# Shaping a minibinder against a DUF7674 protein

The target was a DUF7674 domain-containing protein from Devosiaceae. Its site was largely helical, combining hydrophobic side chains with several acidic ones and some adjoining loops.

Target sequence: MNRLIEDLDAACPGCVPTPADEPLVYLWVGGFVRHLIGERLAGRDAPVRAALAVIEKTILENGPDAELAVIGFLEALQNGNLHPEGSRPAEFRPYLGPATLREWEQLNGFWGAVEHHSGRKPPS

Starting 90-residue minibinder: SELIEEFEEKLEVRIRFLKEQREYEFKYAKASKEERKKLKEEFKEKFKEIVKELVKAHKKLKKPYRKLDPDDPRLQEFKEYRKENKSKLQ

In silico complex, binder last:
Amino acid sequence: MNRLIEDLDAACPGCVPTPADEPLVYLWVGGFVRHLIGERLAGRDAPVRAALAVIEKTILENGPDAELAVIGFLEALQNGNLHPEGSRPAEFRPYLGPATLREWEQLNGFWGAVEHHSGRKPPS
Amino acid sequence: SELIEEFEEKLEVRIRFLKEQREYEFKYAKASKEERKKLKEEFKEKFKEIVKELVKAHKKLKKPYRKLDPDDPRLQEFKEYRKENKSKLQ
């Protein structure tokens, strides 16, 4: 079992499992992001904060799973098509630690997404 | 330019990944327990190459991108290209 997958599932449990074999972990992470979005919409902030703490740790460690965290998790979370009505990618910015936020902004730089272009005004 | 070429590679691979992900999820939702087992084995092979390409394309774009000054003309050219092509991600 992939370590990042195990830690994410422990932080925010209840995701419908896809087997976490190496190439399929990218699919599981996509499903997990949908689950995480649902948890936030339900008002369950603690699991969301816990999951993003796992992401921050994984990015800081800069090990084999750092790419899965960025390419698999963050890019999925930034995909507006994964967000139902009432949710926008930009709403996840307050949950991001510093290393995660840096990767998040770099991805937005690649794809051209900014907070006000994702359909919501910035909080400030 | 180099940024545009690397972005186009990342975009192409990302689109392919998302299409295969959508196909998998659609089939999985309709599949029996036995069919899901076979589906997972099938998609393991499909995803071996795509994941390698995702990682490679990301690294190839990230490297030159983070080295550019915000005022660099190559970055401005890239931003204009991206603005015109952003809808392809939909």

The binder's three helices gathered around target Phe110 and Trp111, and helices 1 and 2 also covered a patch around target Tyr26 and Leu27. All structures and outcomes here were computed, so they are plausible predictions that no measurement has verified. Each candidate was made from, and compared with, the best design so far, called the reference.

## 1. Lys83→Asp

Binder Lys83, in helix 3, had no stable target contact. The variant's predicted interaction gained strength over the reference, and the replacement was kept. Asp83 only grazed target Gly112, too little to explain the gain.

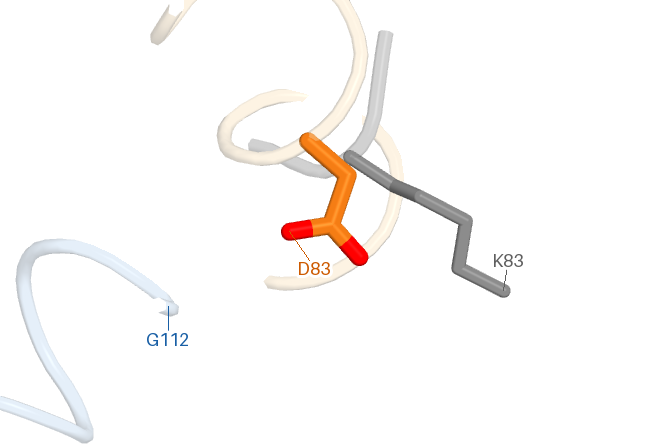
Lys83→Asp near target Gly112, with the old side chain gray, the new one orange and target residues blue. Each close-up shows one of several predicted models, with close polar atoms joined by dashes; the text counts only contacts that most of the models share.

## 2. Leu61→Phe

Binder Leu61, in helix 2, rested against target Phe110. With phenylalanine, the binder was predicted to bind far less readily, so leucine stayed. Phe61 still met Phe110, but binder His58 and Phe78 lost hold of it, suggesting that the larger ring crowded its neighbours.

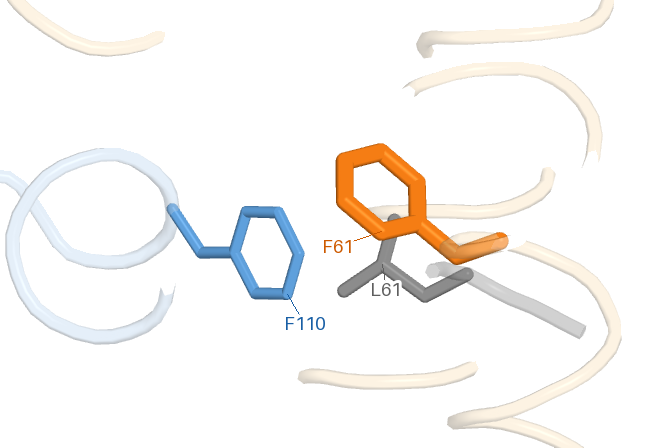
Leu61→Phe beside target Phe110.

## 3. Lys62→Asn

Binder Lys62, in helix 2, formed a salt bridge with target Glu103 and lay against Gln106 and Phe110. The computed outcome was a large loss, and the candidate was dropped. Asn62 hydrogen-bonded to target Gln106, which apparently could not make up for lysine's charge and reach.

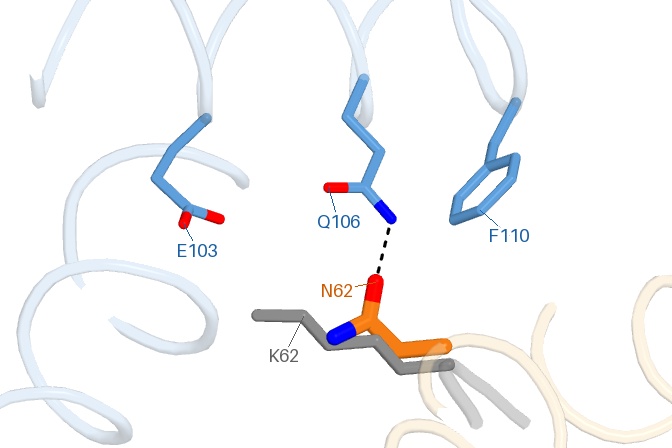
Lys62→Asn with target Glu103, Gln106 and Phe110.

## 4. Phe7→Met + Lys10→Gln

In binder helix 1, Phe7 touched target Trp111, while Lys10 paired with target Glu75 and touched Phe110 and Trp111. The modelled interaction lost much of its strength, and neither replacement was kept. No reliable bound arrangement emerged, leaving the new contacts and each replacement's share unknown.

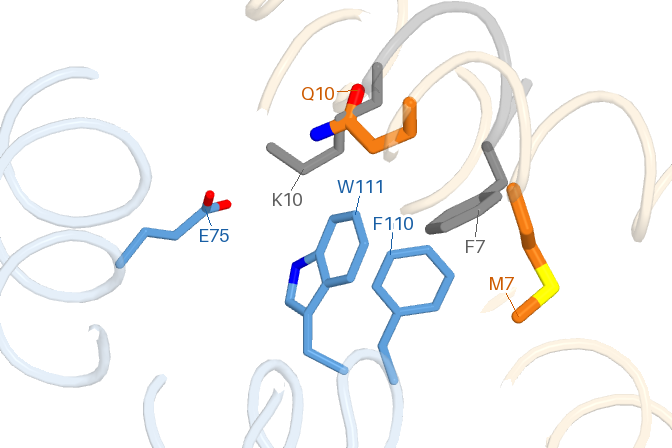
Phe7→Met + Lys10→Gln with target Glu75, Phe110 and Trp111.

## 5. Lys40→Asn

Binder Lys40, in helix 2, leaned on Pro19 in a target loop. This candidate was predicted to bind more readily and became the reference. Asn40 touched target Pro19 and Leu24, and binder Tyr28 gained a hydrogen bond to the backbone of target Pro17. The shorter side chain may have let the loop settle closer.

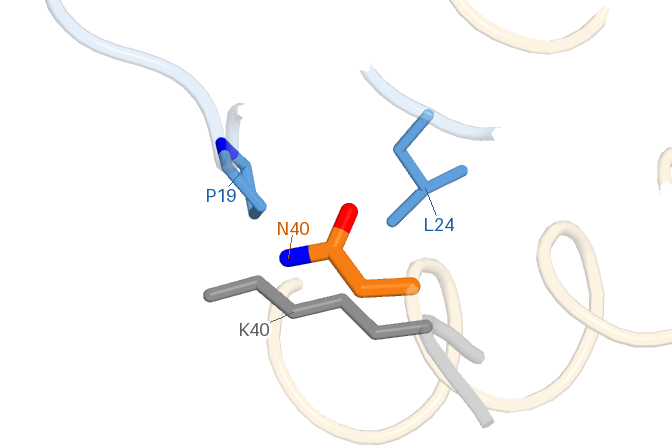
Lys40→Asn with target Pro19 and Leu24.

## 6. Lys86→Ile + Ser87→His

In binder helix 3, Lys86 hydrogen-bonded to the backbone of target Gly112, while Ser87 had no lasting target contact. The predicted outcome was a gain, and both replacements were carried forward. Ile86 traded the hydrogen bond for hydrophobic contact with target Trp111 and Val114, and His87 found no steady partner. The new packing plausibly helped, although neither replacement was tested alone.

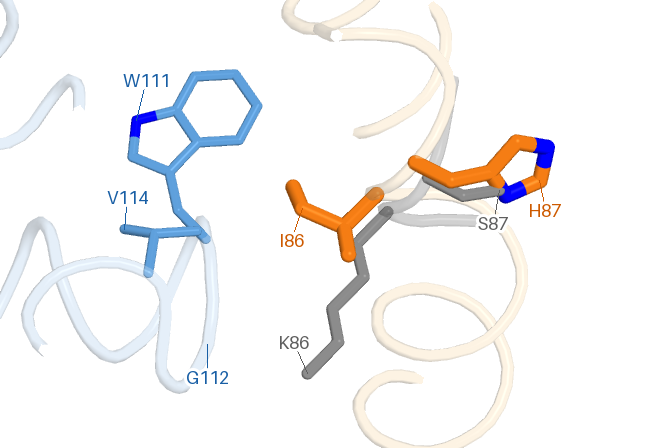
Lys86→Ile + Ser87→His with target Trp111, Gly112 and Val114.

## 7. Arg82→Ser

Binder Arg82, in helix 3, hydrogen-bonded to the backbone of target Gly109 and lay along Phe110, Trp111 and Gly112. The computed interaction weakened sharply, so arginine stayed. Ser82 bonded to the backbone of target Phe110 and touched Trp111, but was probably too small to cover the same stretch.

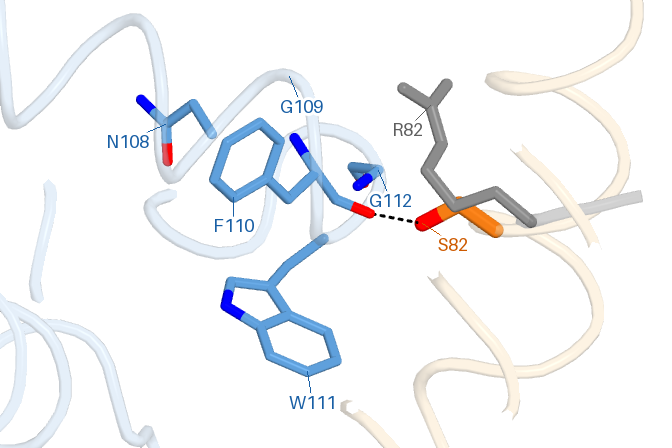
Arg82→Ser with target residues Asn108 through Gly112.

## 8. Gln21→Glu

Binder Gln21, in helix 1, sat against target Leu27. The candidate was expected to bind about as before and was not adopted. Glu21 kept that contact and added a salt bridge to target Arg34, while binder Lys44 lost its bridge to target Asp21. The changes may have cancelled out.

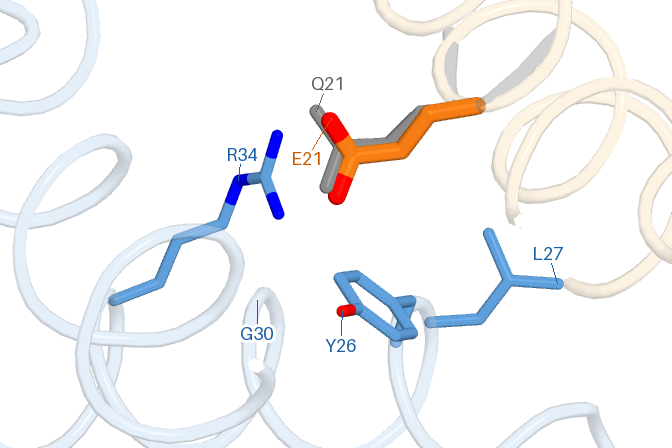
Gln21→Glu with target Tyr26, Leu27, Gly30 and Arg34.

## 9. Lys10→Ala + Gln21→Glu

In the reference, binder Lys10 engaged target Glu75, Phe110 and Trp111, and binder Gln21 met target Leu27. The modelled outcome was a heavy loss, and the pair was discarded. Ala10 lost the salt bridge and only brushed the aromatic rings, while Glu21 kept Leu27 without bridging to target Arg34. Since Gln21→Glu alone had changed little, losing the lysine was the likelier cause.

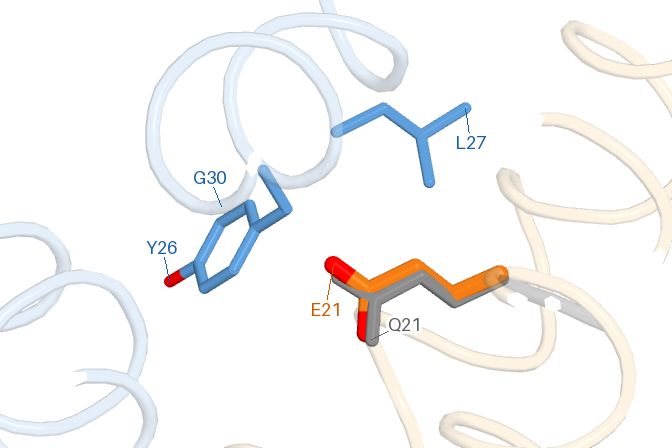
Gln21→Glu with target Tyr26, Leu27 and Gly30.

## 10. Arg66→Thr

Binder Arg66, in helix 2, made only glancing contact with target Gln106. The predicted interaction became much weaker, and the reference stood. Thr66 touched Gln106 just as lightly, so local contacts offered no explanation. The effect may have been indirect: among other losses, binder Arg14 no longer hydrogen-bonded to the backbone of target Glu75.

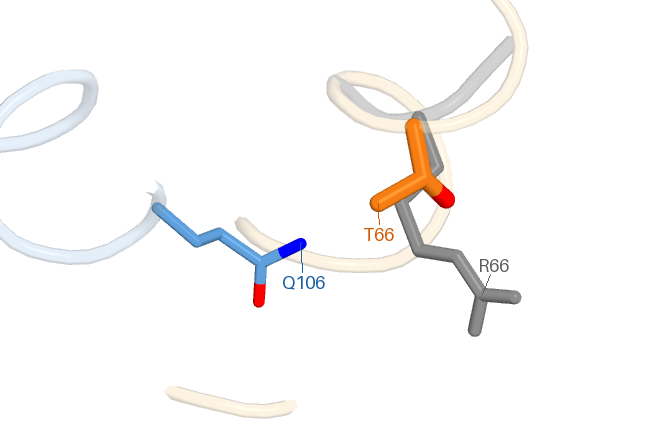
Arg66→Thr near target Gln106.

## 11. Lys10→Ala

Binder Lys10, the partner of target Glu75, Phe110 and Trp111, was now replaced alone. The binder was predicted to bind far less readily, so lysine remained. Ala10 made no salt bridge and scarcely reached Trp111. This supported the reading of candidate 9: lysine probably supplied both a charged tip for the acid and a hydrocarbon stem for the rings.

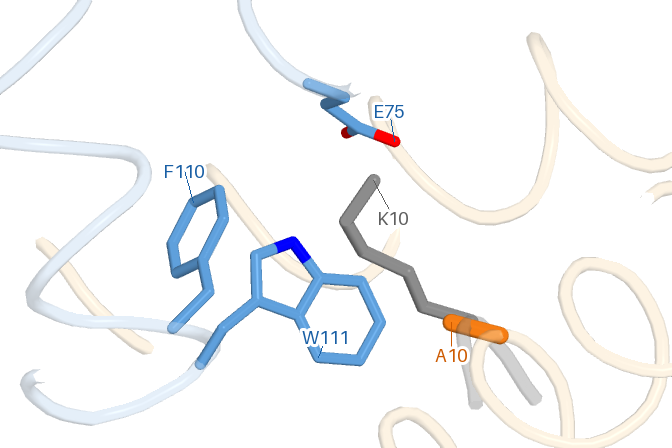
Lys10→Ala with target Glu75, Phe110 and Trp111.

## 12. Lys59→Arg

Binder Lys59, in helix 2, formed a salt bridge with target Glu67. The computed outcome was a wash, and the reference was unchanged. Arg59 preserved the bridge, suggesting that either long, positive side chain could serve.

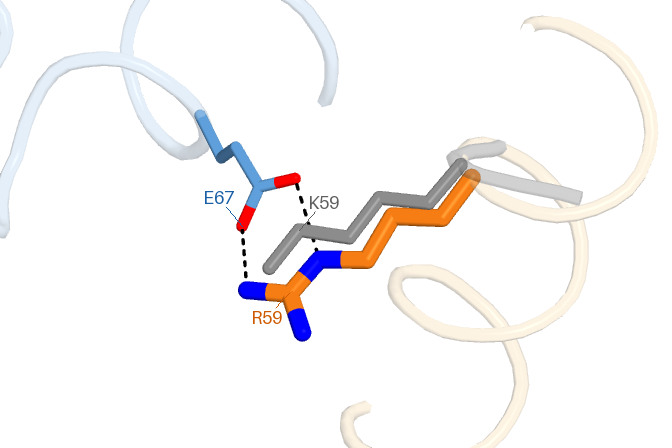
Lys59→Arg beside target Glu67.

## 13. Arg14→Met

Binder Arg14, in helix 1, lay against target Trp111 and held Glu75 through both a salt bridge and a backbone hydrogen bond. The modelled interaction weakened greatly, and the replacement was rejected. Met14 retained only the Trp111 contact. Methionine can mimic arginine's stem but not its charged head, which probably accounted for the loss.

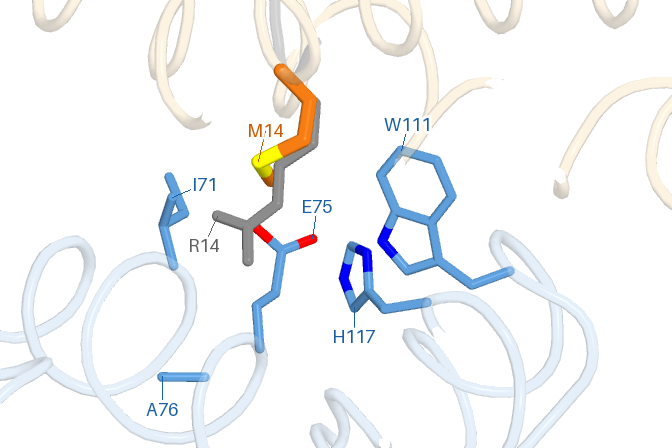
Arg14→Met with target residues including Ile71, Glu75 and Trp111.

## 14. Glu6→Ala

Binder Glu6, in helix 1, had no persistent partner on the target. Predicted binding stayed about the same, and glutamate was retained. Ala6 likewise stayed clear of the target, consistent with a position outside the interface.

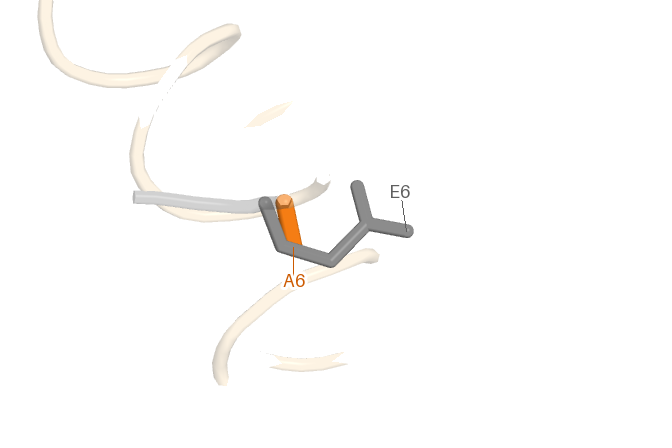
Glu6→Ala, with no target residue near enough to be drawn.

## 15. Lys62→Leu

Binder Lys62 still bridged to target Glu103 and touched Gln106 and Phe110. The predicted outcome was a large loss, and the candidate was set aside. Leu62 preserved the packing but not the bridge. Together with the asparagine result, this pointed to the positive charge as the important feature.

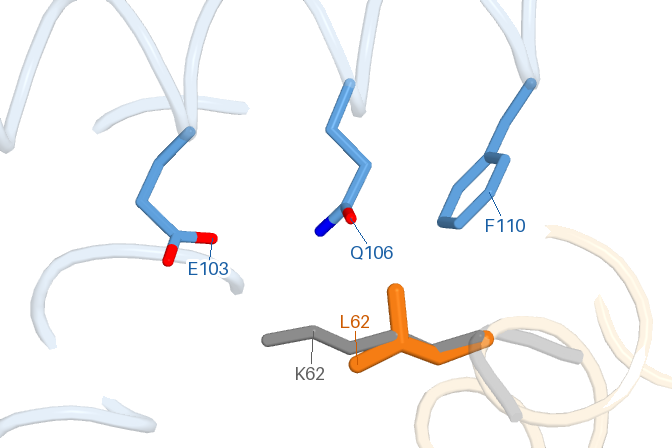
Lys62→Leu with target Glu103, Gln106 and Phe110.

## 16. Arg82→Pro

Binder Arg82 spanned target Gly109 through Gly112. The computed interaction fell far below that of the reference, which was kept. Pro82 made no stable target contact, and the binder shifted, with its Phe7 moving from target Trp111 to Phe110. Like serine, proline lacked arginine's reach, and it may also have distorted helix 3.

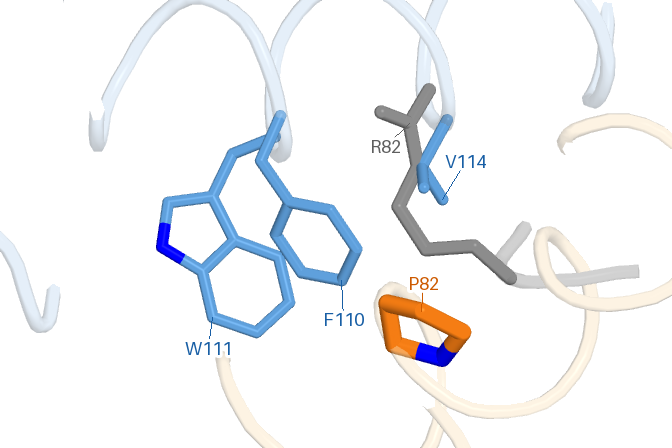
Arg82→Pro with target Phe110, Trp111 and Val114, the old binder overlaid on the new pose.

## 17. Leu61→Phe

Binder Leu61, still against target Phe110, was replaced again, this time in the updated reference. The candidate was predicted to bind far less readily and was dropped. Phe61 kept its contact, but binder Arg14 lost its hydrogen bond to the backbone of target Glu75. In both backgrounds, extra bulk seemed to disturb contacts elsewhere.

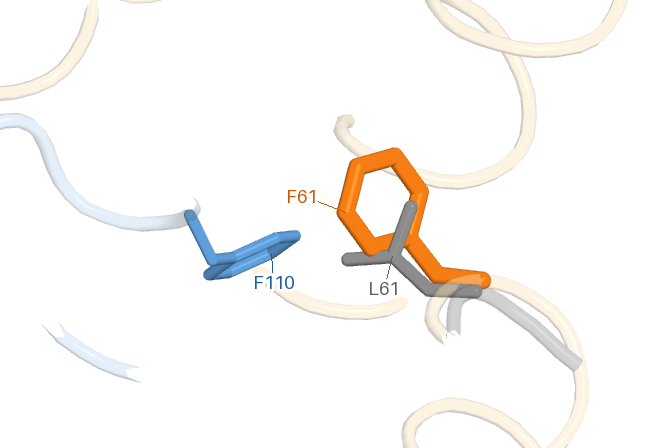
Leu61→Phe next to target Phe110.

## 18. Lys10→Asn + Phe43→Tyr

Binder Lys10 held target Glu75, Phe110 and Trp111, while binder Phe43, in helix 2, skimmed target Leu24. The modelled outcome was a steep loss, and neither replacement survived. Asn10 touched both rings but lost the salt bridge, and Tyr43 only grazed target Pro23 and Leu24. The missing charge fitted earlier results, though tyrosine could also have contributed.

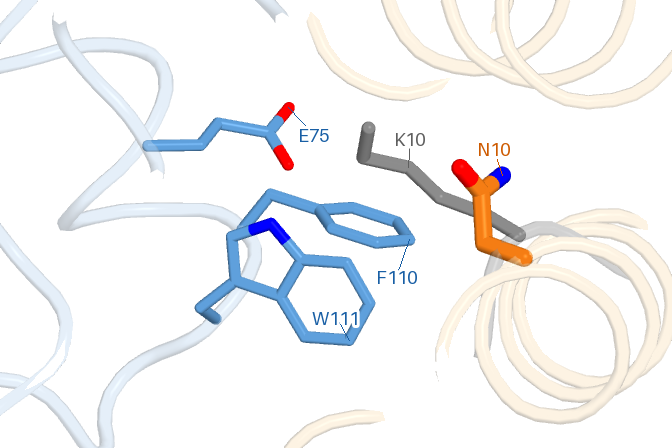
Lys10→Asn with target Glu75, Phe110 and Trp111.

## 19. Gln21→Tyr + Phe43→Asn

Binder Gln21 contacted target Leu27, and binder Phe43 lightly touched target Leu24. The predicted interaction lost a great deal of strength, so the reference stood. Tyr21 still met Leu27, Asn43 had no stable target contact, and binder Phe47 and Val51 parted from target Pro23. Helix 2 may have been unsettled, but neither replacement could be singled out.

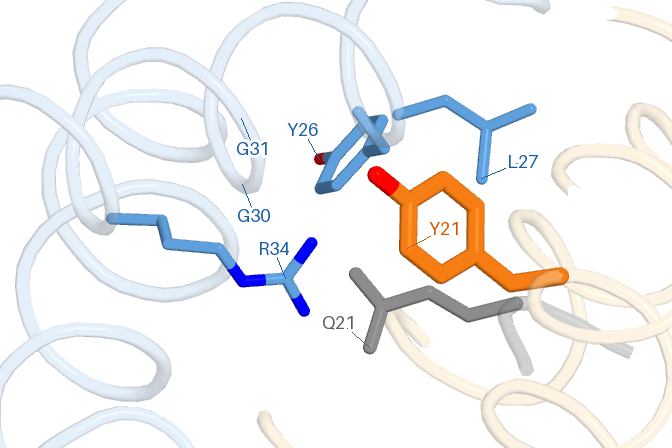
Gln21→Tyr with target residues including Tyr26, Leu27 and Arg34.

## The final design and what the target favored

The best design was candidate 6, carrying Lys40→Asn + Lys83→Asp + Lys86→Ile + Ser87→His. It was predicted to bind far better than the start, with a confidently modelled interface.

Final sequence: SELIEEFEEKLEVRIRFLKEQREYEFKYAKASKEERKKLNEEFKEKFKEIVKELVKAHKKLKKPYRKLDPDDPRLQEFKEYRDENIHKLQ

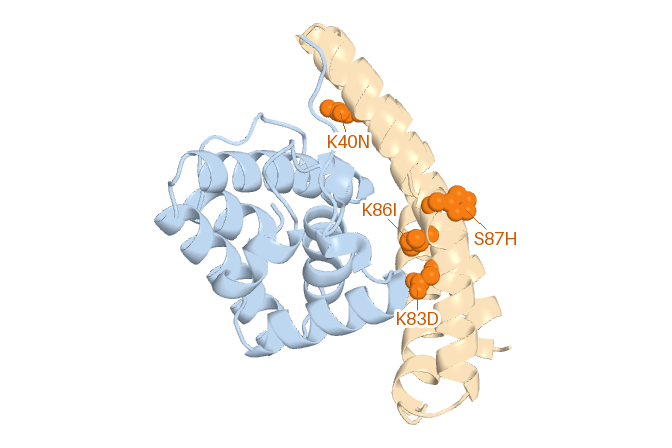
The final complex, with the target pale blue, the binder pale orange and side chains that differ from the start as orange spheres.

The predictions favored long, positive binder side chains facing the target's acids: Lys10 and Arg14 at Glu75, Lys62 at Glu103, and lysine or arginine at position 59 for Glu67. They also favored binder Arg82 along the target backbone near Gly109.

Hydrophobic packing complemented these charges. Binder Phe7, Leu11, Ile86 and Leu89 surrounded target Trp111, and binder Leu61, Tyr65 and Phe78 met target Phe110. Binder Phe47, Val51 and Leu54 covered the patch formed by target Pro23, Tyr26, Leu27 and Ile71, although most of these packing positions were never varied. At the binder's edges, the shorter Asn40 and Asp83 were preferred to lysine.

The predictions argued against removing the charge at binder positions 10, 14 or 62, shortening Arg82, enlarging Leu61 to phenylalanine, or putting threonine at position 66, however slight that position's contact appeared.